Substitutions in an antibody Fv against DNA gyrase

Target, DNA gyrase from Eubacteriales (possibly a single domain): MSITEETRREGHAAVDKAKRQAMILGCLHGRQMTARQIAYELGFSDLNAVKPRLTELRKAGRVKAVGKQKDPLTGVSVAVYEVVERCWKTVT

Starting Fv: VH: QITLKESGPTLVKPTQTLTLTCTVSGFSVEFRRVHWIRQPPGKALEWLGVIYGAGIKKYNAAFMSRLTITKDNSKNQVVLTMNNMDPVDTATYYCARRSFPSPGFKYWGQGTLVTVSS VL: DIQMTQSPSSLSASVGDRVTITCKASQDISKYLAWYQQKPGKAPKLLIYDASSRATGVPDRFSGSGYGTDFTFTISSLQPEDIATYFCQQGYGGSDTFGQGTKLEIK

Predicted structure:
């Protein structure tokens, strides 16, 4: 595998992450949601499509945890997220 | 103001393909799922399927062999395509959106009656 | 698929009467049941979600209760404008399903 092929694959992965992050931010606009609720709204069956992106967005200060609620599938208390307002553009 | 509006033909001949367009405003189909639901005259509502914000689709098993749902994020439109129409498919067709966080449908289009006959 | 069995299929009552409609789910659907009103030629209107919560702007004479498989919808004092067909709907399973409806007529 050439350095050029590795760089191209890394570029595609970074674009995919950024797109997924934008979808999550748009999904959260004006709402407070758990990772499962976000996944359900976007159509992902695996929380791994959402949770790593939420971690990245939280570290970047783009989202914050504002509470907990019981996940109806697992019974486990999970974080509820919302967008940090000054990072948000108008999306409906 | 969240609105949904169905458009397309109102008369289709048996075996033809139905194409309906749902144009939405007040939200983006890029981030919100949109459902298609139909109601034969005098009968119960039937859920047809959904397209999610990420473009993933889910169909009612009874219709999945001839049903396709697509969308165009830039036009804020969702499209229903149903092949091999039959007179039993005569119904009012709705696009709809759930109320968050409930699975109930708060927002409905006005509906369009599609008649399938010779 | 989760079947929703609604009863009765039709009902005639007088203004001021208490009206009760039931839905039974073929599987446990927790609280994830909605009730709709539909008038002729109109799209359904959501009245009750999560079994017992009224949607915004819905009069308090409309109420719902239940959990699991057995659900009840009540109009505490029937009004003339309540002539309609009423449906339940589950949104718990992989496919949404609706009850057959109850046609409510006023004497």
């Amino acid at each position: 595998m050439s350095i050029t092929e590795e760089t191209r694959r890394e570029g595609h992965a970074a674009v995919d992450k950024a797109k997924r992050q934008a979808m999550i931010l748009g999904c959260l606009h004006g709402r407070q949601m758990t990772a499962r609720q976000i996944a359900y709204e976007l159509g992902f069956s695996d929380l791994n499509a959402v949770k790593p992106r939420l971690t990245e967005l939280r570290k970047a200060g783009r989202v914050k945890a504002v509470g907990k609620q019981k996940d109806p599938l697992t019974g486990v208390s999970v974080a509820v997220y919302e967008v940090v307002e000054r990072c948000w553009k108008t999306v409906t | 103001q969240i609105t949904l509006k169905e458009s397309g033909p109102t008369l289709v001949k048996p075996t033809q393909t139905l194409t309906l367009t749902c144009t939405v405003s007040g939200f983006s189909v890029e981030f919100r799922r949109v459902h298609w639901i139909r109601q034969p005259p005098g009968k119960a509502l039937e859920w047809l399927g959904v397209i999610y914000g990420a473009g993933i689709k889910k169909y009612n098993a009874a219709f999945m062999s001839r049903l396709t749902i697509t969308k165009d994020n830039s036009k804020n439109q969702v499209v229903l395509t149903m092949n091999n129409m039959d007179p039993v498919d005569t119904a009012t067709y709705y696009c709809a959106r759930r109320s968050f966080p409930s699975p109930g449908f708060k927002y409905w289009g006005q509906g369009t009656l599609v008649t399938v006959s010779s | 698929d989760i079947q929703m069995t609604q009863s009765p299929s039709s009902l005639s009552a007088s203004v001021g009467d208490r009206v009760t409609i039931t839905c039974k789910a073929s599987q446990d659907i927790s609280k994830y049941l909605a009730w709709y009103q539909q008038k002729p030629g109109k799209a359904p209107k959501l009245l009750i979600y999560d079994a017992s919560s009224r949607a915004t702007g819905v009069p308090d004479r409309f109420s719902g209760s239940g959990y699991g498989t057995d659900f009840t919808f009540t109009i505490s004092s029937l009004q003339p404008e309540d002539i309609a067909t009423y449906f339940c709907q589950q949104g718990y399973g992989g496919s949404d399903t609706f009850g057959q409806g109850t046609k409510l007529e006023i004497k």

The site comprises target Ala22, Met23, Gly26, Cys27, Arg36, Gln37, Tyr40, Glu41 and Leu42 in helices, and His29, Arg31, Met33, Gly43, Phe44, Pro72 and Leu73 in loops. Numbering is sequential along each chain, with no antibody scheme applied. All structures here are predictions, and the binding outcomes are computed from them, not measured. Each mutant is built on and compared with the parent sequence, meaning the best design so far.

Mutant 1. Heavy Ser28Arg + Phe31Tyr + Arg98Trp has a negative predicted effect. In the parent, heavy Phe31 of CDR-H1 rests on target Met23 and Gly26, heavy Arg98 of CDR-H3 grazes target Tyr40, and heavy Ser28 has no stable contact. The mutant cannot be placed reliably on the target. An added hydroxyl may suit the nonpolar Met23 patch poorly, but any of the substitutions could be responsible.

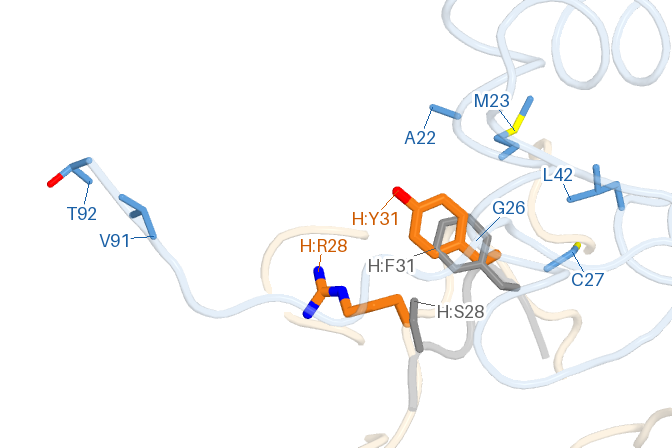
Heavy Phe31Tyr and Ser28Arg with target Met23, Gly26 and Cys27, showing old side chains in gray, new ones in orange and target residues in blue. Each close-up shows one of several predicted models, with close polar atoms joined by dashes; the text counts only contacts that most of the models share.

Mutant 2. For heavy Arg33His, the predicted effect is negative. This CDR-H1 arginine lies against target Tyr40, hydrogen-bonds to its backbone and forms a salt bridge with target Glu41. With histidine, no dependable binding mode emerges. A short, rigid ring may be unable to reach the backbone as a flexible polar side chain can.

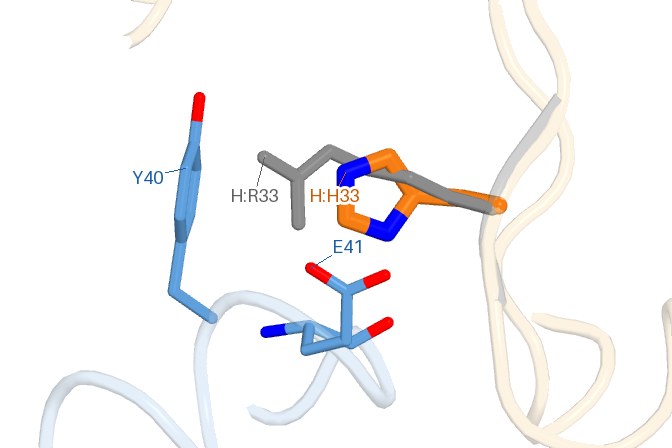
Heavy Arg33His, overlaid on the parent pose, with target Tyr40 and Glu41.

Mutant 3. Heavy Arg33Gln + Pro103Arg gives a positive predicted effect. Heavy Gln33 keeps the hydrogen bond to the target Tyr40 backbone, though the packing and the salt bridge go. In CDR-H3, Arg103 lies against Tyr40 where proline had no stable contact, and heavy Arg98 now packs against and hydrogen-bonds to the same tyrosine. CDR-H2 gives up some contacts, including the backbone bond from heavy Ala54 to target Leu42. Closer engagement of Tyr40 by CDR-H3 may outweigh these losses, although neither substitution is tested alone. Both are carried forward.

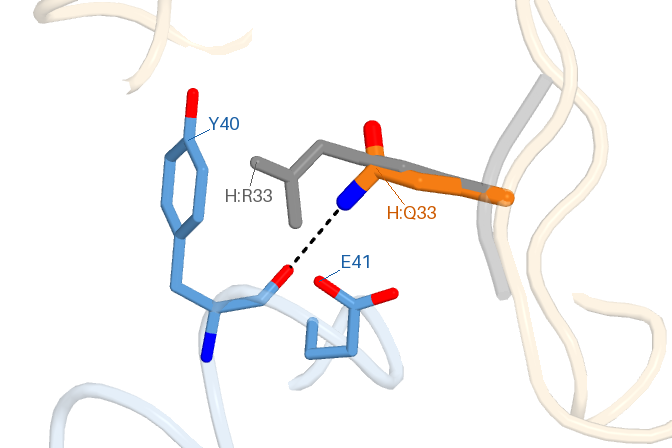
Heavy Arg33Gln beside target Tyr40 and Glu41.

Mutant 4. The predicted effect of heavy Arg32Trp + Gln33Tyr + Phe100Thr is strongly negative. In the parent, heavy Arg32 and Gln33 hydrogen-bond to the backbones of target Cys27 and Tyr40 respectively, while heavy Phe100 covers target Arg31, Met33 and Gln37. The mutant yields no trustworthy complex. Bulky rings may crowd the polar contacts, and threonine offers much less surface than phenylalanine.

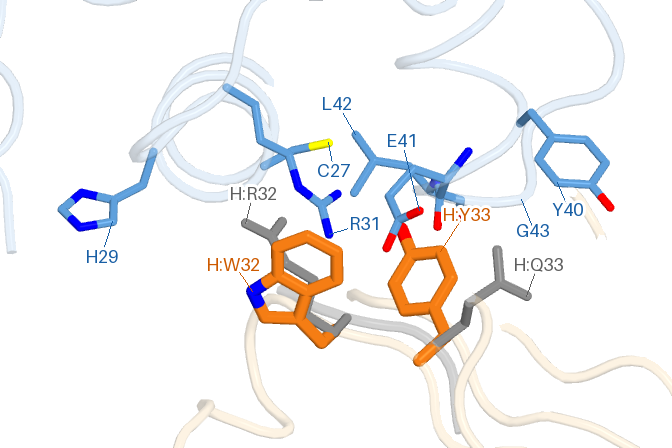
Heavy Arg32Trp and Gln33Tyr, overlaid on the parent pose, with target Cys27, Arg31, Tyr40 and Glu41.

Mutant 5. Heavy Arg98Pro is positive in its predicted effect and joins the parent sequence. The arginine's packing and hydrogen bond with target Tyr40 disappear, proline makes no consistent contact, and heavy Gln33 loses its bond to the Tyr40 backbone. These contacts do not explain the gain. Proline might restrain CDR-H3 in a useful shape, or relieve crowding of positive charge near heavy Arg97 and Arg103.

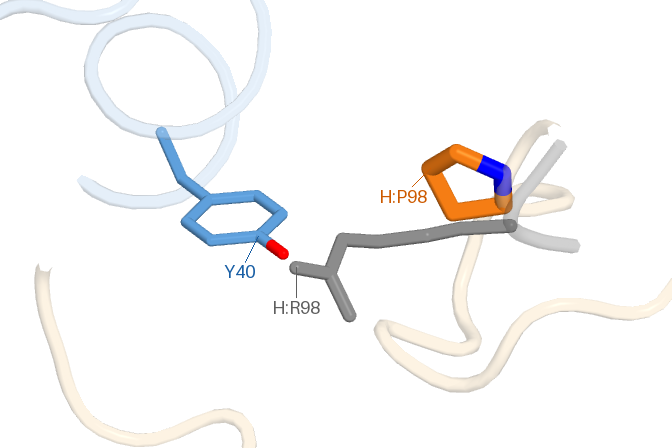
Heavy Arg98Pro with target Tyr40.

Mutant 6. With heavy Gly55Asp + Pro101Ser + Ser102Asn, the predicted effect is positive, and all three enter the parent sequence. None of the old residues has a stable target contact. Heavy Ser101 now hydrogen-bonds through its backbone to target Gln37, heavy Asn102 brushes target Tyr40, and heavy Asp55 makes no lasting contact. Heavy Arg32 gains packing against target Cys27 and Glu41, and heavy Gln33 recovers its bond to Tyr40, while heavy Phe100 leaves target Met33 and Gln37. Heavy Arg97 is also no longer near the like-charged target Arg31. Replacing proline frees a backbone NH and may let the loop settle differently, but the credit belongs to the set.

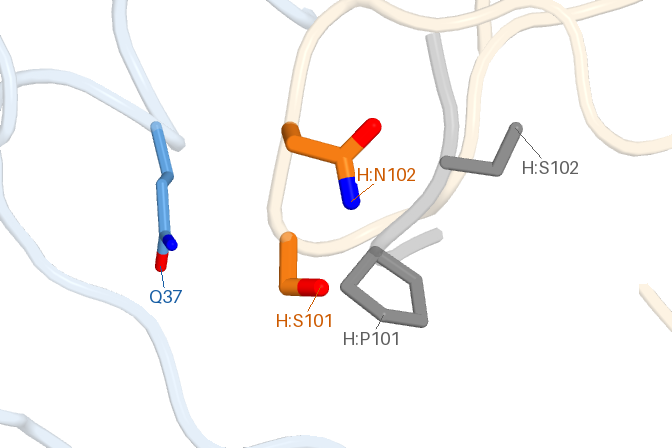
Heavy Pro101Ser and Ser102Asn with target Gln37.

Mutant 7. Heavy Phe31Met + heavy Phe100Met + light Lys31Ser produces a large negative predicted effect. The methionines keep the partners of the rings they replace: target Met23 and Gly26 for heavy 31, and target Arg31 for heavy 100. In CDR-L1, serine exchanges the lysine's packing against target Pro72 for a hydrogen bond to its backbone. Such similar contacts leave the drop unexplained, though flat, rigid rings may fit these surfaces better than flexible chains.

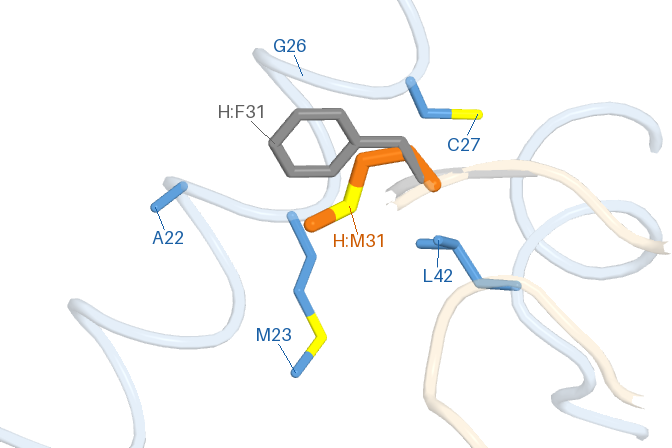
Heavy Phe31Met with target Ala22, Met23, Gly26, Cys27 and Leu42.

Mutant 8. Heavy Ala54Asn + Pro98Arg + Arg103Pro is predicted to have a strongly negative effect. In the parent, Ala54 of CDR-H2 nestles among target Met23, Leu42 and Phe44, with a backbone bond to Leu42. Heavy Pro98 by now lies against target Tyr40, as does heavy Arg103. The mutant finds no reliable placement. Asparagine may be too large and polar for that hydrophobic niche, but the other two substitutions reverse changes from earlier gains and could account for the loss.

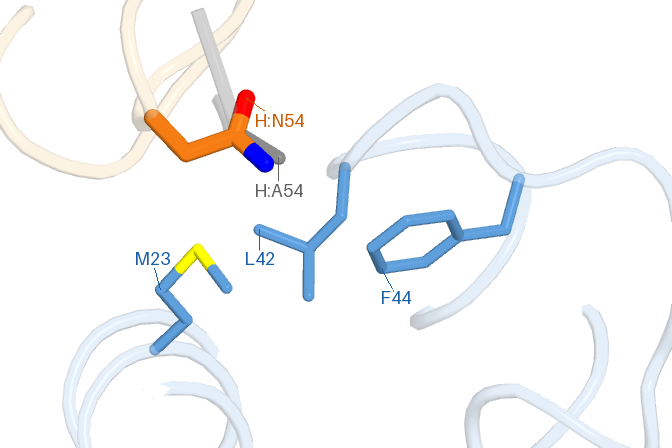
Heavy Ala54Asn, overlaid on the parent pose, with target Met23, Leu42 and Phe44.

Mutant 9. The predicted effect of heavy Ser101Thr is neutral, so serine stays. Both residues hydrogen-bond to target Gln37 through their own backbone, which probably explains why an extra side-chain methyl matters little.

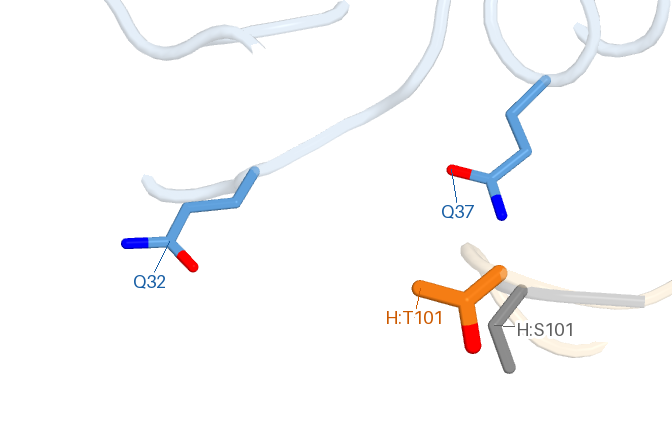
Heavy Ser101Thr with target Gln32 and Gln37.

Mutant 10. For heavy Ile56Thr + Arg103Pro, the prediction is strongly negative. Ile56 of CDR-H2 covers target Gly43 and Phe44, whereas threonine only hydrogen-bonds to the Gly43 backbone. Proline at heavy 103 gives up the contact with target Tyr40. Heavy Arg32 and Gln33 also stop packing against target Glu41, although heavy Phe31 reaches target Cys27. The new contacts apparently fail to repay the lost packing.

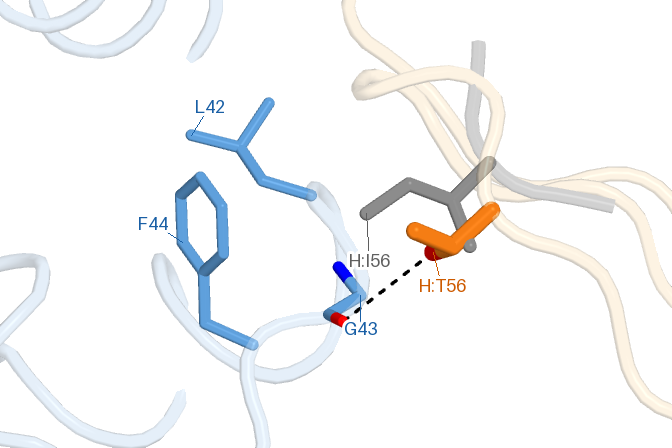
Heavy Ile56Thr with target Leu42, Gly43 and Phe44.

Mutant 11. Heavy Phe31Leu + Gly53Trp + Arg97Glu has a strongly negative predicted effect. In the parent, heavy Phe31 covers target Met23 and Gly26, while target Glu41 makes a backbone-to-backbone bond with heavy Gly53 and a salt bridge with heavy Arg97. No convincing complex is obtained for the mutant. Tryptophan plausibly blocks the close backbone approach, and glutamate would face a like charge, but their effects cannot be separated from the loss of the phenyl ring.

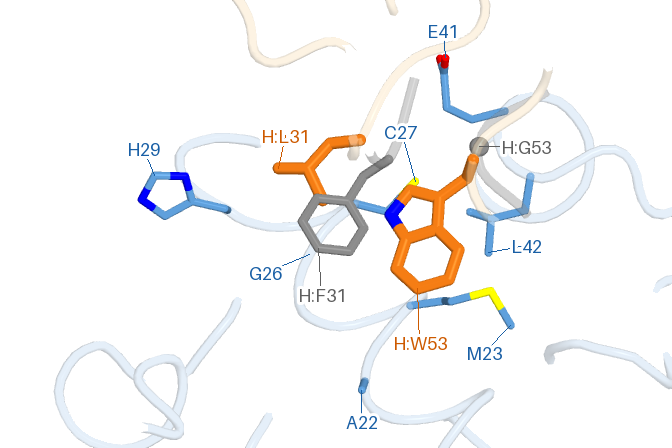
Heavy Phe31Leu and Gly53Trp, overlaid on the parent pose, with target Met23, Gly26, Glu41 and Leu42.

Mutant 12. Heavy Arg32Lys comes out negative in the prediction. Lysine still lies against target Cys27 and Glu41 but lacks the hydrogen bond to the Cys27 backbone. The close approach to the like-charged target Arg31 also goes, without a net benefit. This suggests that arginine's reach and hydrogen bonding supply something that positive charge alone does not.

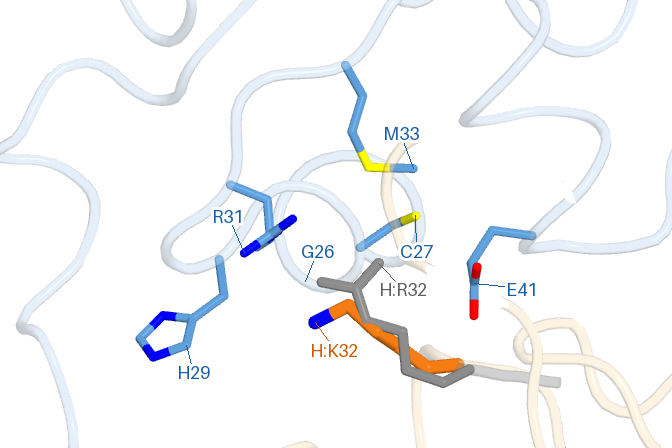
Heavy Arg32Lys with target Cys27, Arg31 and Glu41.

Mutant 13. Light Ser30Thr leaves predicted binding essentially unchanged and is not kept. Serine in CDR-L1 only skims target Leu73, while threonine packs against it. This small added contact seems to count for little.

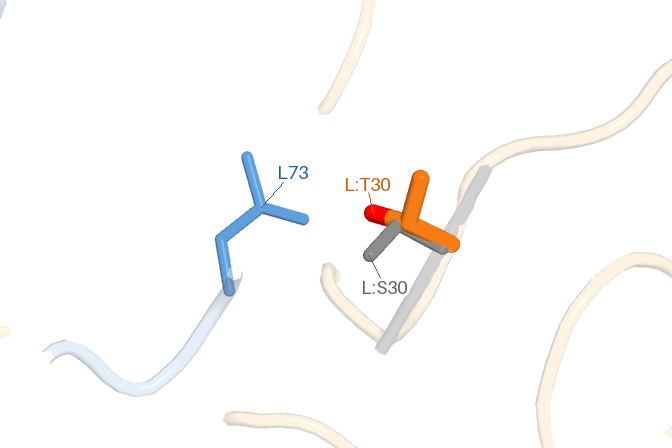
Light Ser30Thr with target Leu73.

Mutant 14. With heavy Ile56Val + Arg103Thr, the predicted effect is strongly negative. Valine, one carbon shorter, loses target Phe44 and only grazes target Leu42 and Gly43. Heavy Thr103 does not hold target Tyr40, and the salt bridge from heavy Arg97 to target Glu41 disappears, though heavy Phe100 regains target Met33. Both new side chains may simply be too short.

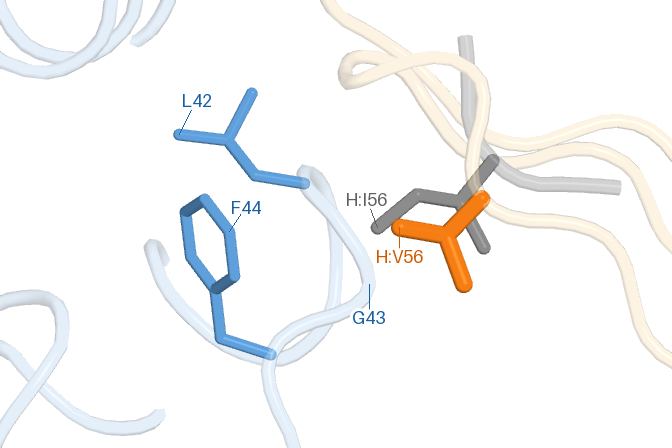
Heavy Ile56Val with target Leu42, Gly43 and Phe44.

Mutant 15. Heavy Phe31Val + heavy Arg32Phe + light Tyr32Trp carries a large negative predicted effect. The parent residues contact target Met23 and Gly26, Cys27 and Glu41, and Leu73, respectively. The mutant's position on the target is too uncertain to assign contacts. Valine would cover less of the helix, and a phenylalanine side chain cannot bond to the Cys27 backbone, so CDR-H1 is a plausible but unproven source of the loss.

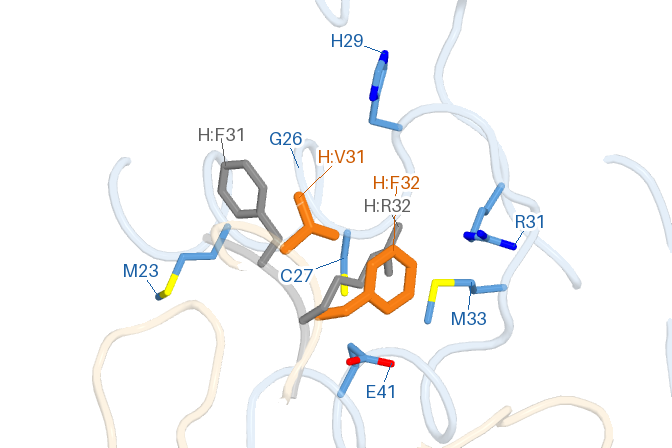
Heavy Arg32Phe and Phe31Val, overlaid on the parent pose, with target Met23, Gly26, Cys27 and Glu41.

Mutant 16. The predicted effect of heavy Arg32Gln + light Tyr32Met is negative. Glutamine keeps the bond to the target Cys27 backbone and the contact with target Glu41, but no longer packs against Cys27. Light Met32 meets target Leu73 as tyrosine does, and heavy Phe100 gains contact with Glu41. Read alongside the lysine mutant, this suggests that heavy 32 needs both bonding and packing at Cys27, although losing the light-chain ring may contribute.

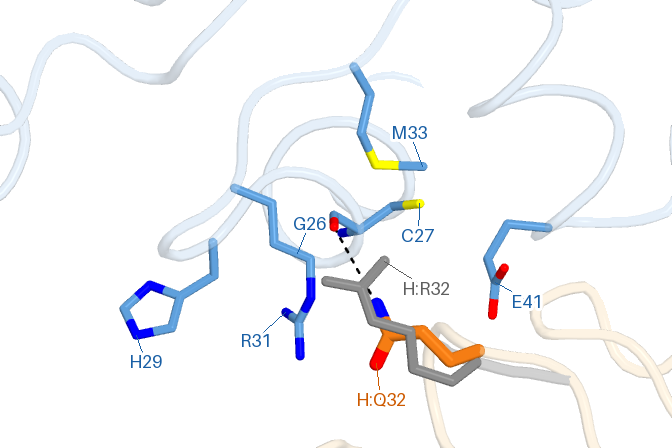
Heavy Arg32Gln with target Cys27, Arg31 and Glu41.

Mutant 17. Heavy Phe100Leu + Arg103Gly is strongly negative in its predicted effect. Leucine keeps target Arg31, adds target Met33 and Glu41, and bonds through its backbone to target Gln37. Light Tyr32 gains a bond to the target Pro72 backbone. Against this, heavy Gly103 loses target Tyr40, heavy Ser101 its bond to Gln37, and heavy Gln33 its packing with Glu41. Every mutant that replaces heavy Arg103 fares much worse, which points to that residue, though it is never changed alone.

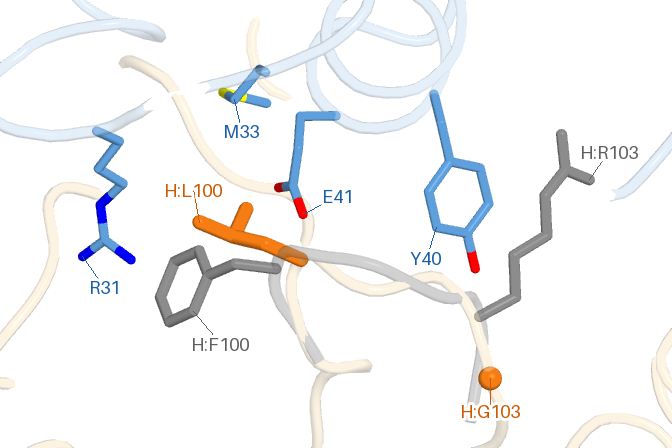
Heavy Phe100Leu and Arg103Gly with target Arg31, Met33, Tyr40 and Glu41.

Mutant 18. For heavy Phe31Arg + Gln33Phe + Ala54Leu, the predicted effect is strongly negative. In the parent, heavy Gln33 packs against and hydrogen-bonds with target Tyr40 and Glu41, while heavy Phe31 and Ala54 share target Met23. The mutant has no credible docked arrangement. Possible causes are a charge on a nonpolar patch, a ring in place of a polar side chain, and extra bulk where alanine fits closely.

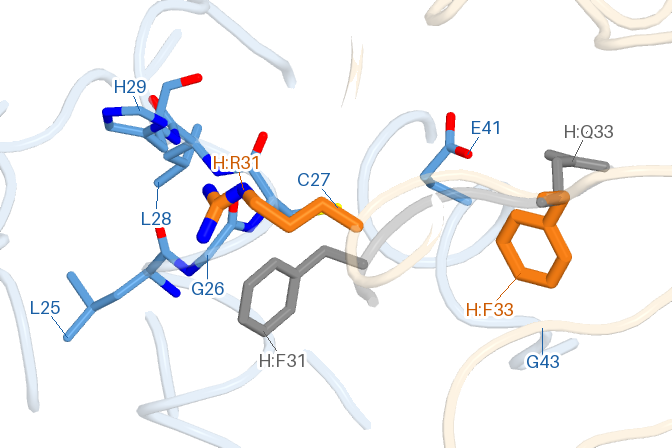
Heavy Phe31Arg and Gln33Phe, overlaid on the parent pose, with target Gly26, Cys27, Glu41 and Gly43.

The best design overall is mutant 6, which carries heavy Arg33Gln + Gly55Asp + Arg98Pro + Pro101Ser + Ser102Asn + Pro103Arg and an unchanged light chain. Its predicted effect relative to the start is strongly positive, and its interface is modelled with moderate confidence.

Final Fv: VH: QITLKESGPTLVKPTQTLTLTCTVSGFSVEFRQVHWIRQPPGKALEWLGVIYGADIKKYNAAFMSRLTITKDNSKNQVVLTMNNMDPVDTATYYCARPSFSNRGFKYWGQGTLVTVSS VL: DIQMTQSPSSLSASVGDRVTITCKASQDISKYLAWYQQKPGKAPKLLIYDASSRATGVPDRFSGSGYGTDFTFTISSLQPEDIATYFCQQGYGGSDTFGQGTKLEIK

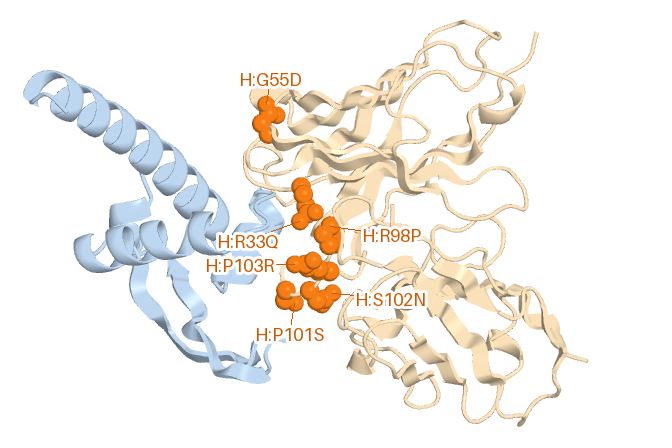
The whole final complex, with the target in pale blue, the binder in pale orange and side chains that differ from the start as orange spheres.

The predictions favor a binder whose heavy chain surrounds target residues Tyr40 to Phe44 and covers the helix bearing Met23 and Cys27. Around target Tyr40 and Glu41, they prefer a flexible polar glutamine at heavy 33, proline at heavy 98 and a long arginine at heavy 103, with heavy Arg97 supplying a salt bridge. Target Cys27 is best served by arginine at heavy 32, which both packs and hydrogen-bonds. Small residues at heavy 53 and 54 appear to let the backbones meet, and either serine or threonine at heavy 101 supports the backbone bond to target Gln37. For packing, the favored residues are phenylalanine at heavy 31 and 100 and isoleucine at heavy 56, while extra contact from light 30 brings no evident gain.

Single substitutions support the preferences at heavy 32 and 98 and the tolerance at heavy 101, and they argue against histidine at heavy 33. The other heavy-chain preferences rest on combined changes and are less certain. Within those limits, the predictions favor avoiding rings at heavy 32 and 33, bulk at heavy 53 and 54, an acidic residue facing target Glu41, shorter side chains at heavy 56 and 103, and replacement of the phenylalanines at heavy 31 and 100.